Edits to a minibinder against thioredoxin

The thioredoxin surface covered by the binder consisted mainly of loops, bordered by short stretches of helix. It ran from a histidine- and cysteine-bearing loop, across a segment rich in serine and threonine, to a patch where an aspartate lay near a phenylalanine and a leucine. All structures and effects on binding described here were computed rather than measured.

Target sequence: MTVLYFTSPHCRPCRSFGPLLKQELAELGVEAETVFVDTFAGLSKADSYGVSSTPTVVIERNGEEISRFTGALLGDSLKDALSVLR

Starting sequence of the 91-residue minibinder: GNPNLEIEVKVENEKEGWLFVREGNRSVKILLEGKRAAAIYYEDGPDRKLKSKPITLEEAKEYVKEALELAEDEEVKAKARELIKLIEAQQ

Predicted starting complex, target first:
Amino acid sequence: MTVLYFTSPHCRPCRSFGPLLKQELAELGVEAETVFVDTFAGLSKADSYGVSSTPTVVIERNGEEISRFTGALLGDSLKDALSVLR
Amino acid sequence: GNPNLEIEVKVENEKEGWLFVREGNRSVKILLEGKRAAAIYYEDGPDRKLKSKPITLEEAKEYVKEALELAEDEEVKAKARELIKLIEAQQ
């Protein structure tokens, strides 16, 4: 499975969310691909995924999107959103 | 007013750079890469919403010139002048 994490350096809610997301994914044996939406490459990827806010997490299996969420989910909400990776 | 006006300018190399301006919960980042430019508009809230569009080098230069006029920090002004030169070199 592939996890895409859309973020940017100037994203205030991403500051605390990013480390928490990484910690939860590491416990599941997963490493996210970080996409910086404030670069040409990252902006192009955000556009093709229909991402219009950060943080946004997209989960894919074999190139097909199976789940996504927006916003800085915390605690059990984050664990529930990532449960598809188990 | 502009009590929360933040201006940042970066020249990454001879072809790439950016301008960032924040006023309150709204901000814009102007991206430069060679002959292309884009404007990314942000609005902060529970998450950070964004919209973007391609812009011309002339439009990008106009943003940077306005930032140069508004900036008070001499280092920011120097970097804005450098970014203008970067844009002009691509034209």

Each step made one edit to the incumbent, the best design up to that point, and the edit was carried forward only if the variant ranked above it.

Ala37Leu, in strand 4 of the binder, was predicted to impair binding. Both alanine and leucine only grazed target Phe40, so the larger side chain added little there. Elsewhere, binder Glu6 gained a salt bridge with target Arg12, and binder Trp18 came against target His10. These contacts did not explain the decline, and the starting design remained the incumbent.

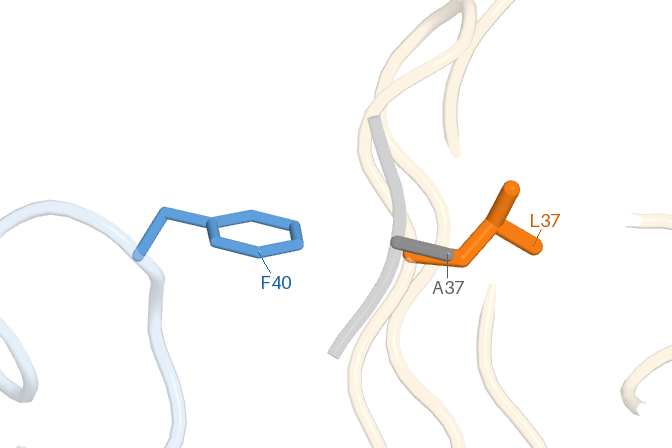
Ala37Leu beside target Phe40, with the old side chain in gray, the new one in orange and the target in blue. Here and below, any dashes link polar atoms that lie close in one sampled model; the text counts only contacts that most of the models share.

With Arg36Ser, one position earlier in the same strand, predicted affinity fell. Arginine had rested against target Phe40, and serine still made contact with it. The very short serine side chain may have covered the aromatic ring less effectively, although no contact was lost outright. Arg36 was retained.

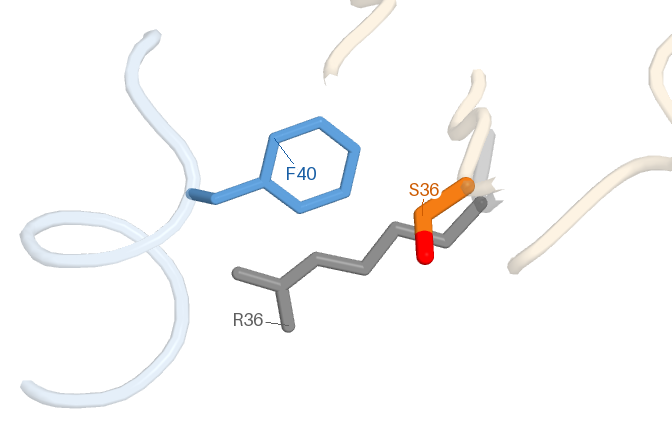
Arg36Ser shown with target Phe40.

The strand 2 edit Arg22Lys was predicted to destabilize the complex. Arginine had donated a hydrogen bond to the backbone of target His10 and lain against target Arg12, despite their like charges. Lysine made no consistent contact with the target. Positive charge alone therefore seemed insufficient, and the reach and flat hydrogen-bonding group of arginine probably mattered. The edit was discarded.

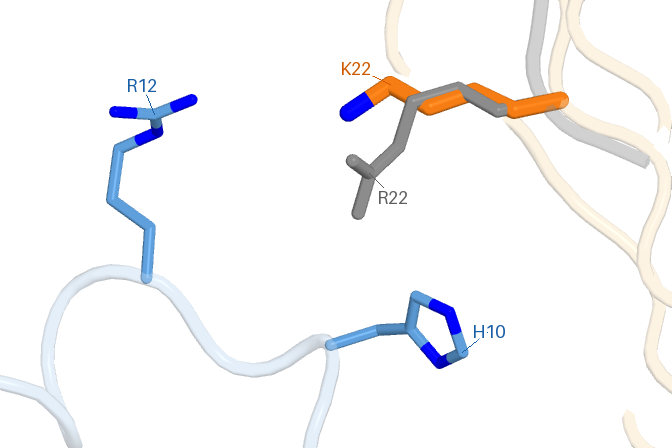
Arg22Lys shown with target His10 and Arg12.

In strand 1, Glu8Arg was expected to reduce affinity. Glutamate had only brushed target His10, whereas arginine formed a hydrogen bond to it. Binder Lys29 also gained packing and a hydrogen bond with that histidine, while binder Arg48 lost its hydrogen bond to target Ser8. The added polar contacts brought no net benefit, for reasons the contacts left unclear, and Glu8 stayed.

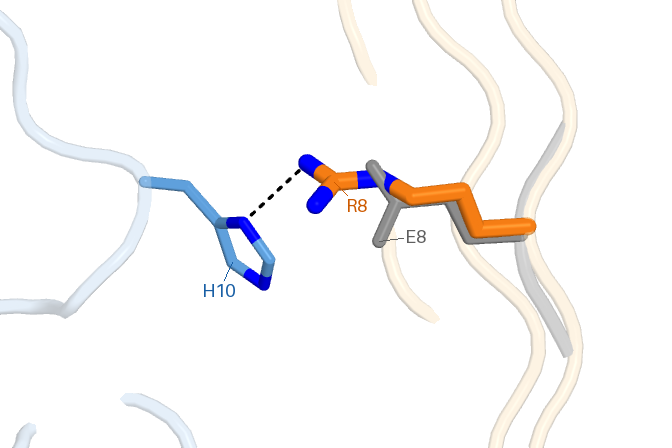
Glu8Arg shown with target His10.

Pro46Phe, in the binder loop between strands 4 and 5, was predicted to be damaging. Proline had made glancing contact with target Pro13, and phenylalanine merely skimmed target Pro13 and Ala72. Binder Glu6 paired with target Arg12 and binder Lys29 engaged target His10, but the bond from binder Arg48 to target Ser8 was lost. The edit may have sacrificed the rigidity of proline without burying the new ring, and it was not kept.

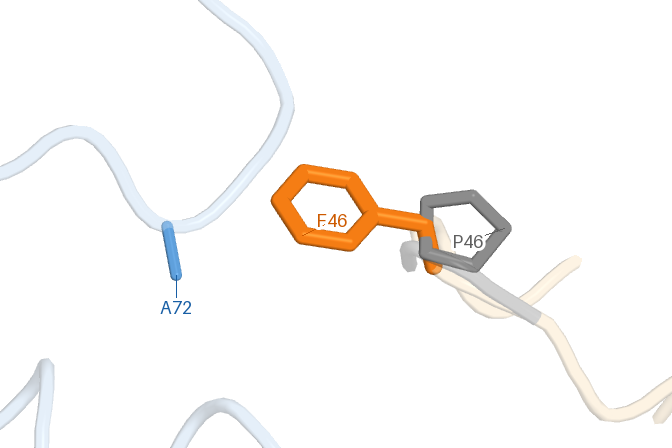
Pro46Phe shown with target Ala72.

Leu50Phe, in strand 5, was predicted to improve binding. Leucine had contacted target Val37, Ser52 and Ser53. Phenylalanine preserved these contacts and the backbone hydrogen bond with target Ser52, and it also reached target Leu43, Ala46, Val51 and Thr54. The ring appeared to fill a partly hydrophobic hollow that leucine had left incompletely occupied. Binder Arg48 again lost its bond to target Ser8, suggesting that this bond was dispensable. The variant became the incumbent.

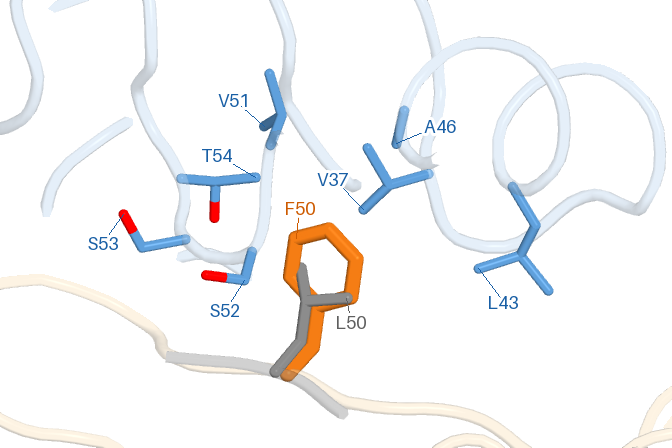
Leu50Phe among target Val37, Leu43, Ala46 and Val51 through Thr54.

Predicted affinity rose with Leu31Ile, in strand 3. Both side chains lay against target Asp38, Thr39 and Phe40, so no new partner accounted for the gain. Isoleucine branches next to the backbone and generally favors strands, and it may have steadied this segment or fitted the same surface more closely. Ile31 was carried forward together with Phe50.

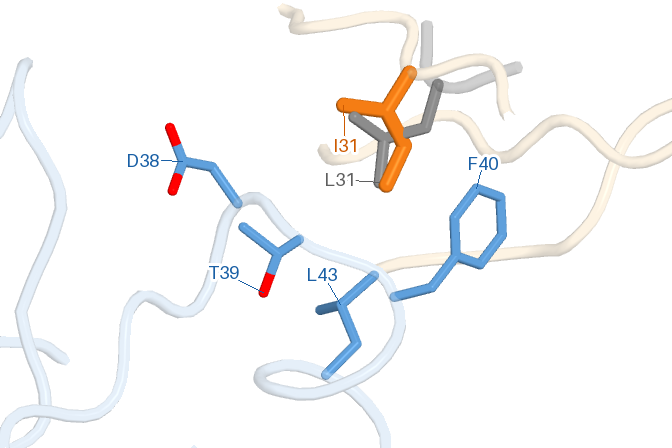
Leu31Ile shown with target Asp38, Thr39, Phe40 and Leu43.

The next step, Arg36Gln in strand 4, was predicted to be tolerated. Glutamine leaned on target Phe40 as arginine had, which suggested that this contact did not require a positive charge. Because the variant offered no advantage, the incumbent kept Arg36.

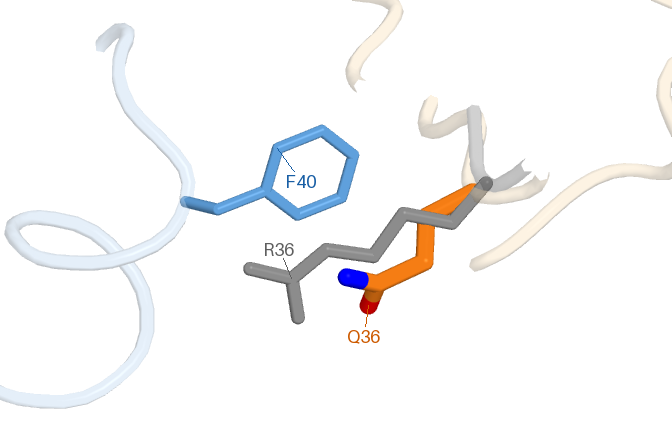
Arg36Gln shown with target Phe40.

Ala38Val, also in strand 4, left predicted affinity about the same. Valine maintained the contact that alanine had made with target Phe40 and extended to target Leu43. There was evidently room for a slightly larger nonpolar group, but using it brought no clear benefit, and the edit was not adopted.

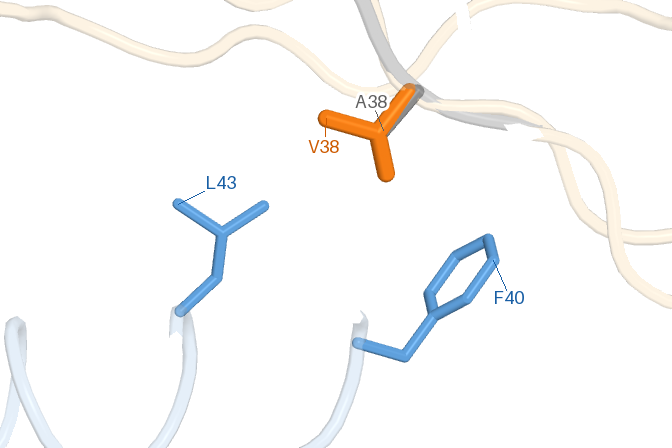
Ala38Val shown with target Phe40 and Leu43.

In the loop preceding strand 5, Asp47Pro was predicted to be neutral. Proline rested against target Ser53 in place of the hydrogen bond made by aspartate. Its binder neighbor Arg48 regained a hydrogen bond to target Ser8 while losing the one to the backbone of target His10. These exchanges may have offset each other, and the incumbent was unchanged.

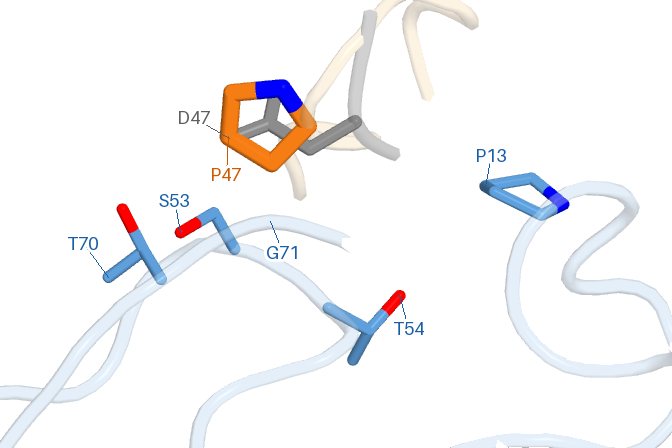
Asp47Pro shown with target Pro13, Ser53, Thr54, Thr70 and Gly71.

Phe50Trp, in strand 5, was predicted to impair binding. Tryptophan kept the contacts of phenylalanine and the backbone bond with target Ser52. It also touched target Leu43, which phenylalanine reached in some models but not in this comparison, and binder Lys49 gained contact with target Ser53. No lost contact explained the result, but the bulkier indole may have fitted the hollow less comfortably. Phe50 was retained.

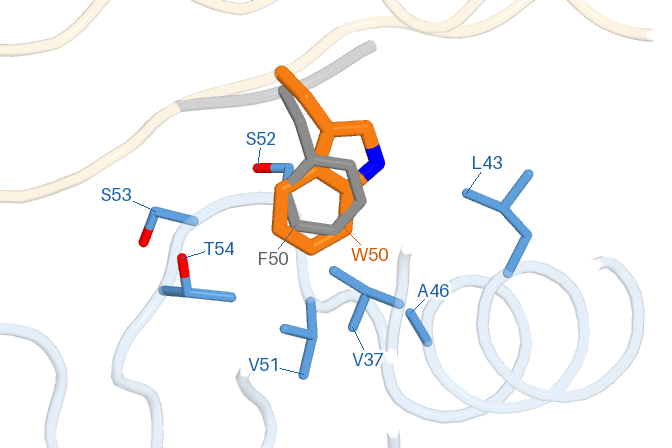
Phe50Trp among target Val37, Leu43, Ala46 and Val51 through Thr54.

At the same position, Phe50Lys was predicted to destabilize the complex severely. Lysine still contacted target Val37 and Ser52, preserved the backbone pairing and added a hydrogen bond to the backbone of target Val51. However, packing against target Ala46, Val51, Ser53 and Thr54 disappeared. A flexible, charged chain was probably a poor substitute for a broad nonpolar ring in this partly enclosed site, and the edit was rejected.

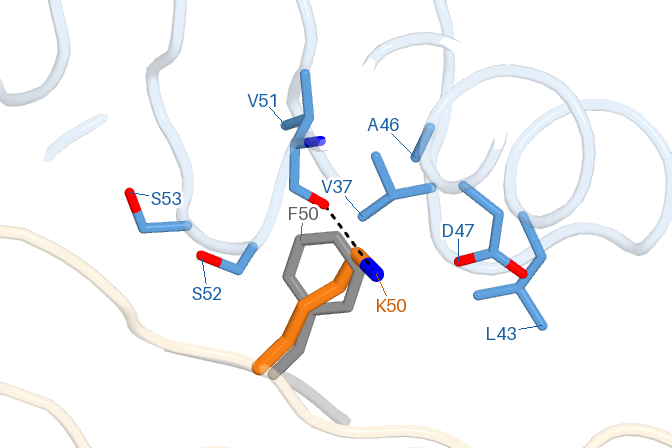
Phe50Lys among target Val37, Leu43, Ala46, Asp47 and Val51 through Ser53.

Arg48Gln, also in strand 5, was predicted to be advantageous. Glutamine retained the hydrogen bond to the backbone of target His10, the contact with target Cys11 and the backbone pairing with target Thr54. It no longer lay against His10, and binder Lys29 now packed against that histidine and hydrogen-bonded to it. The smaller, neutral residue may have made room for Lys29 or eased repulsion near the arginines of the target. Gln48 joined Ile31 and Phe50 in the incumbent.

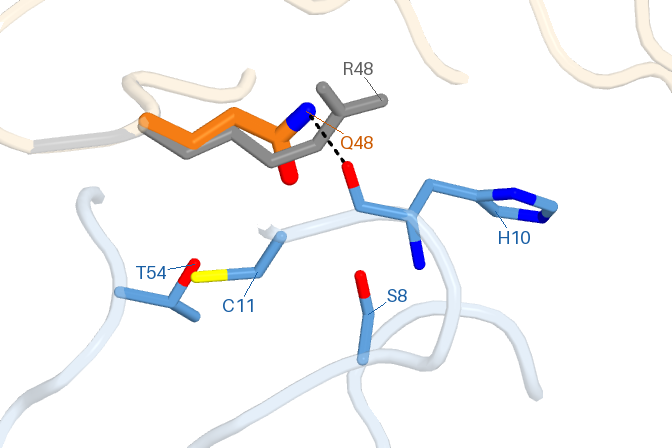
Arg48Gln shown with target Ser8, His10, Cys11 and Thr54.

With Lys29Tyr, in strand 3, predicted affinity fell sharply. Lysine had linked two target loops through a hydrogen bond to His10 and a salt bridge with Asp38. Tyrosine touched both residues and hydrogen-bonded to Asp38, but could not supply the complementary charge. Binder Glu8 picked up a hydrogen bond to target His10, while binder Phe50 lost contact with target Leu43. Loss of the salt bridge was a likely cause of the decline, and Lys29 was kept.

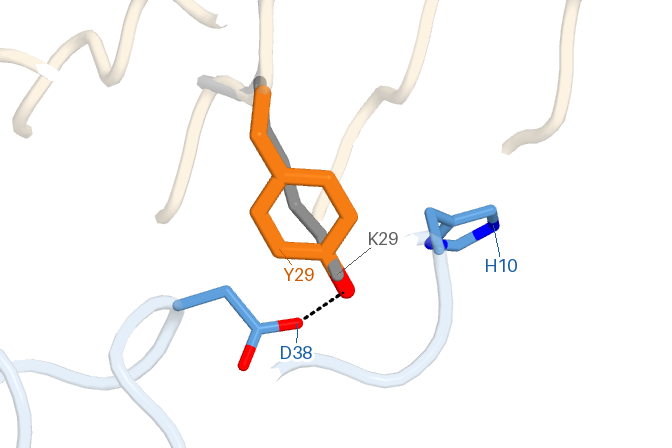
Lys29Tyr shown with target His10 and Asp38.

Arg36Asn, in strand 4, was expected to have little effect on affinity. Asparagine, like arginine, sat against target Phe40. Both amides had thus matched arginine where serine had not, which could reflect a minimum useful side-chain size, although serine was tested on an earlier incumbent. The edit was not carried forward.

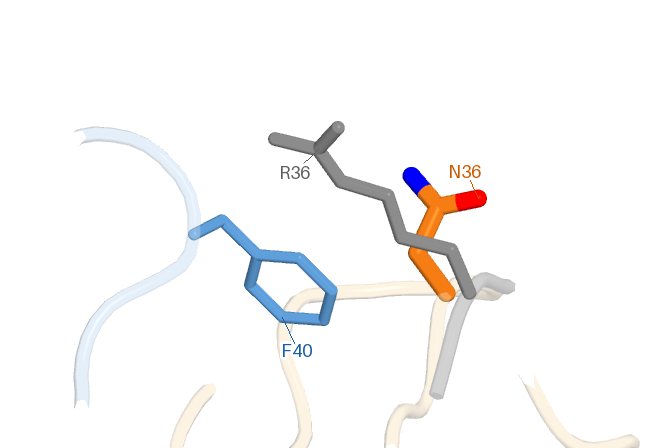
Arg36Asn shown with target Phe40.

Glu33Ile, in strand 3, was predicted to be tolerated. Isoleucine took over the contact of glutamate with target Phe40 and found no additional partner. The similar results for an acidic and a nonpolar residue suggested a permissive position, and Glu33 remained.

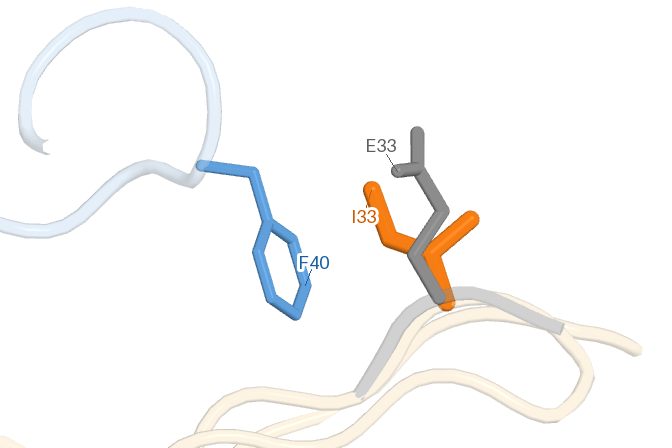
Glu33Ile shown with target Phe40.

The adjacent edit, Leu32Ile, produced no appreciable change in predicted binding. Either residue made only marginal contact with target Phe40, consistent with a side chain directed largely away from the interface. Binder Ile31 lost its contact with target Asp38 at no apparent cost. The incumbent stood.

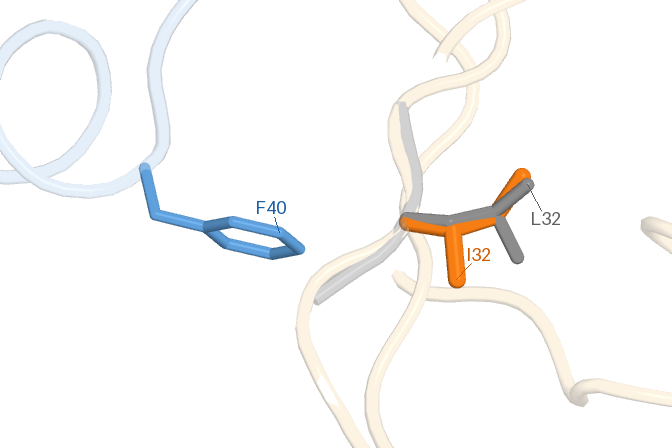
Leu32Ile shown with target Phe40.

Asp47Phe, in the loop before strand 5, was predicted neither to improve nor to impair binding. In this incumbent, aspartate only skirted target Pro13, Ser53, Thr54, Pro55, Thr70 and Gly71. Phenylalanine settled more firmly against Ser53 and Thr70, but these small polar residues may have offered little reward for an aromatic ring. The binder kept Asp47.

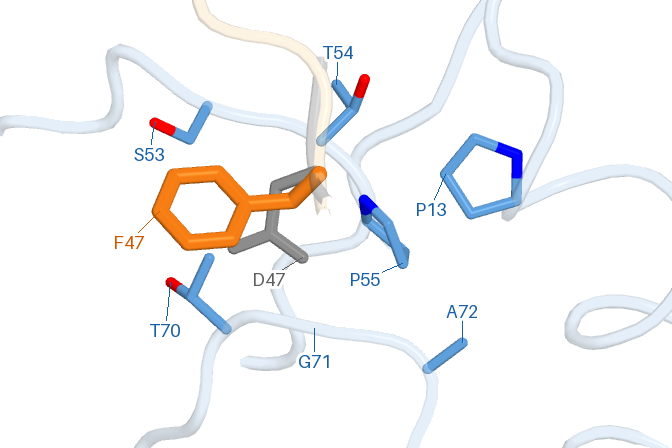
Asp47Phe shown with target Pro13, Ser53 through Pro55 and Thr70 through Ala72.

With Phe20Tyr, in strand 2, predicted affinity was essentially unchanged. Both rings lay against target His10, and the added hydroxyl formed no new hydrogen bond with the target. The edit was not adopted.

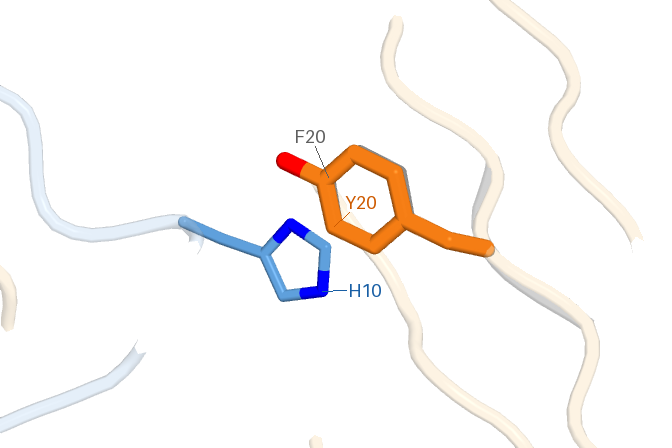
Phe20Tyr shown with target His10.

The best design overall was Leu31Ile + Arg48Gln + Leu50Phe. Its predicted binding was far better than that of the starting design, and its interface was modelled with confidence.

Final sequence: GNPNLEIEVKVENEKEGWLFVREGNRSVKIILEGKRAAAIYYEDGPDQKFKSKPITLEEAKEYVKEALELAEDEEVKAKARELIKLIEAQQ

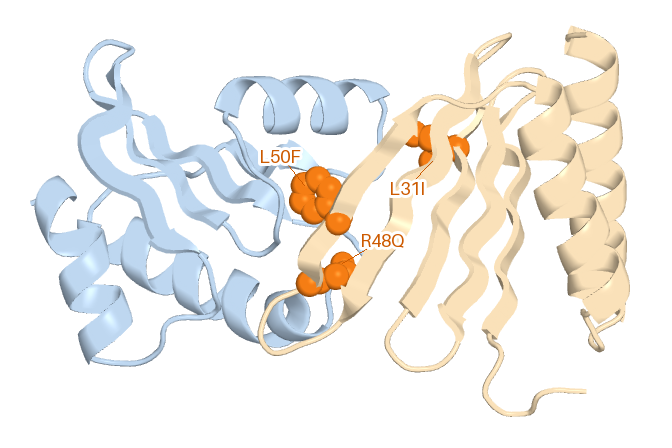
The final complex, with thioredoxin in pale blue, the binder in pale orange and the side chains of binder Ile31, Gln48 and Phe50 as orange spheres.

Taken together, the predictions favored a binder whose strand 5 paired with the backbone of target Ser52 and Thr54 and placed phenylalanine at position 50, in the hollow near target Val37, Leu43 and Ala46. Around target His10, they favored lysine at binder position 29, which also paired with target Asp38, and arginine at 22 and glutamine at 48, both bonded to the histidine's backbone. Either phenylalanine or tyrosine served at binder position 20. Beside target Phe40, isoleucine was preferred to leucine at binder position 31, while positions 33, 36 and 38 allowed some variation, as did position 47 in the loop.

The predictions weighed most heavily against lysine at binder position 50 and tyrosine at 29. They also disfavored tryptophan at 50, lysine at 22, serine at 36 and the larger residues tried at the peripheral positions 8, 37 and 46. Added contacts alone were a poor guide, and the modelled interface appeared to reward side chains matched in shape and charge to the site they occupied.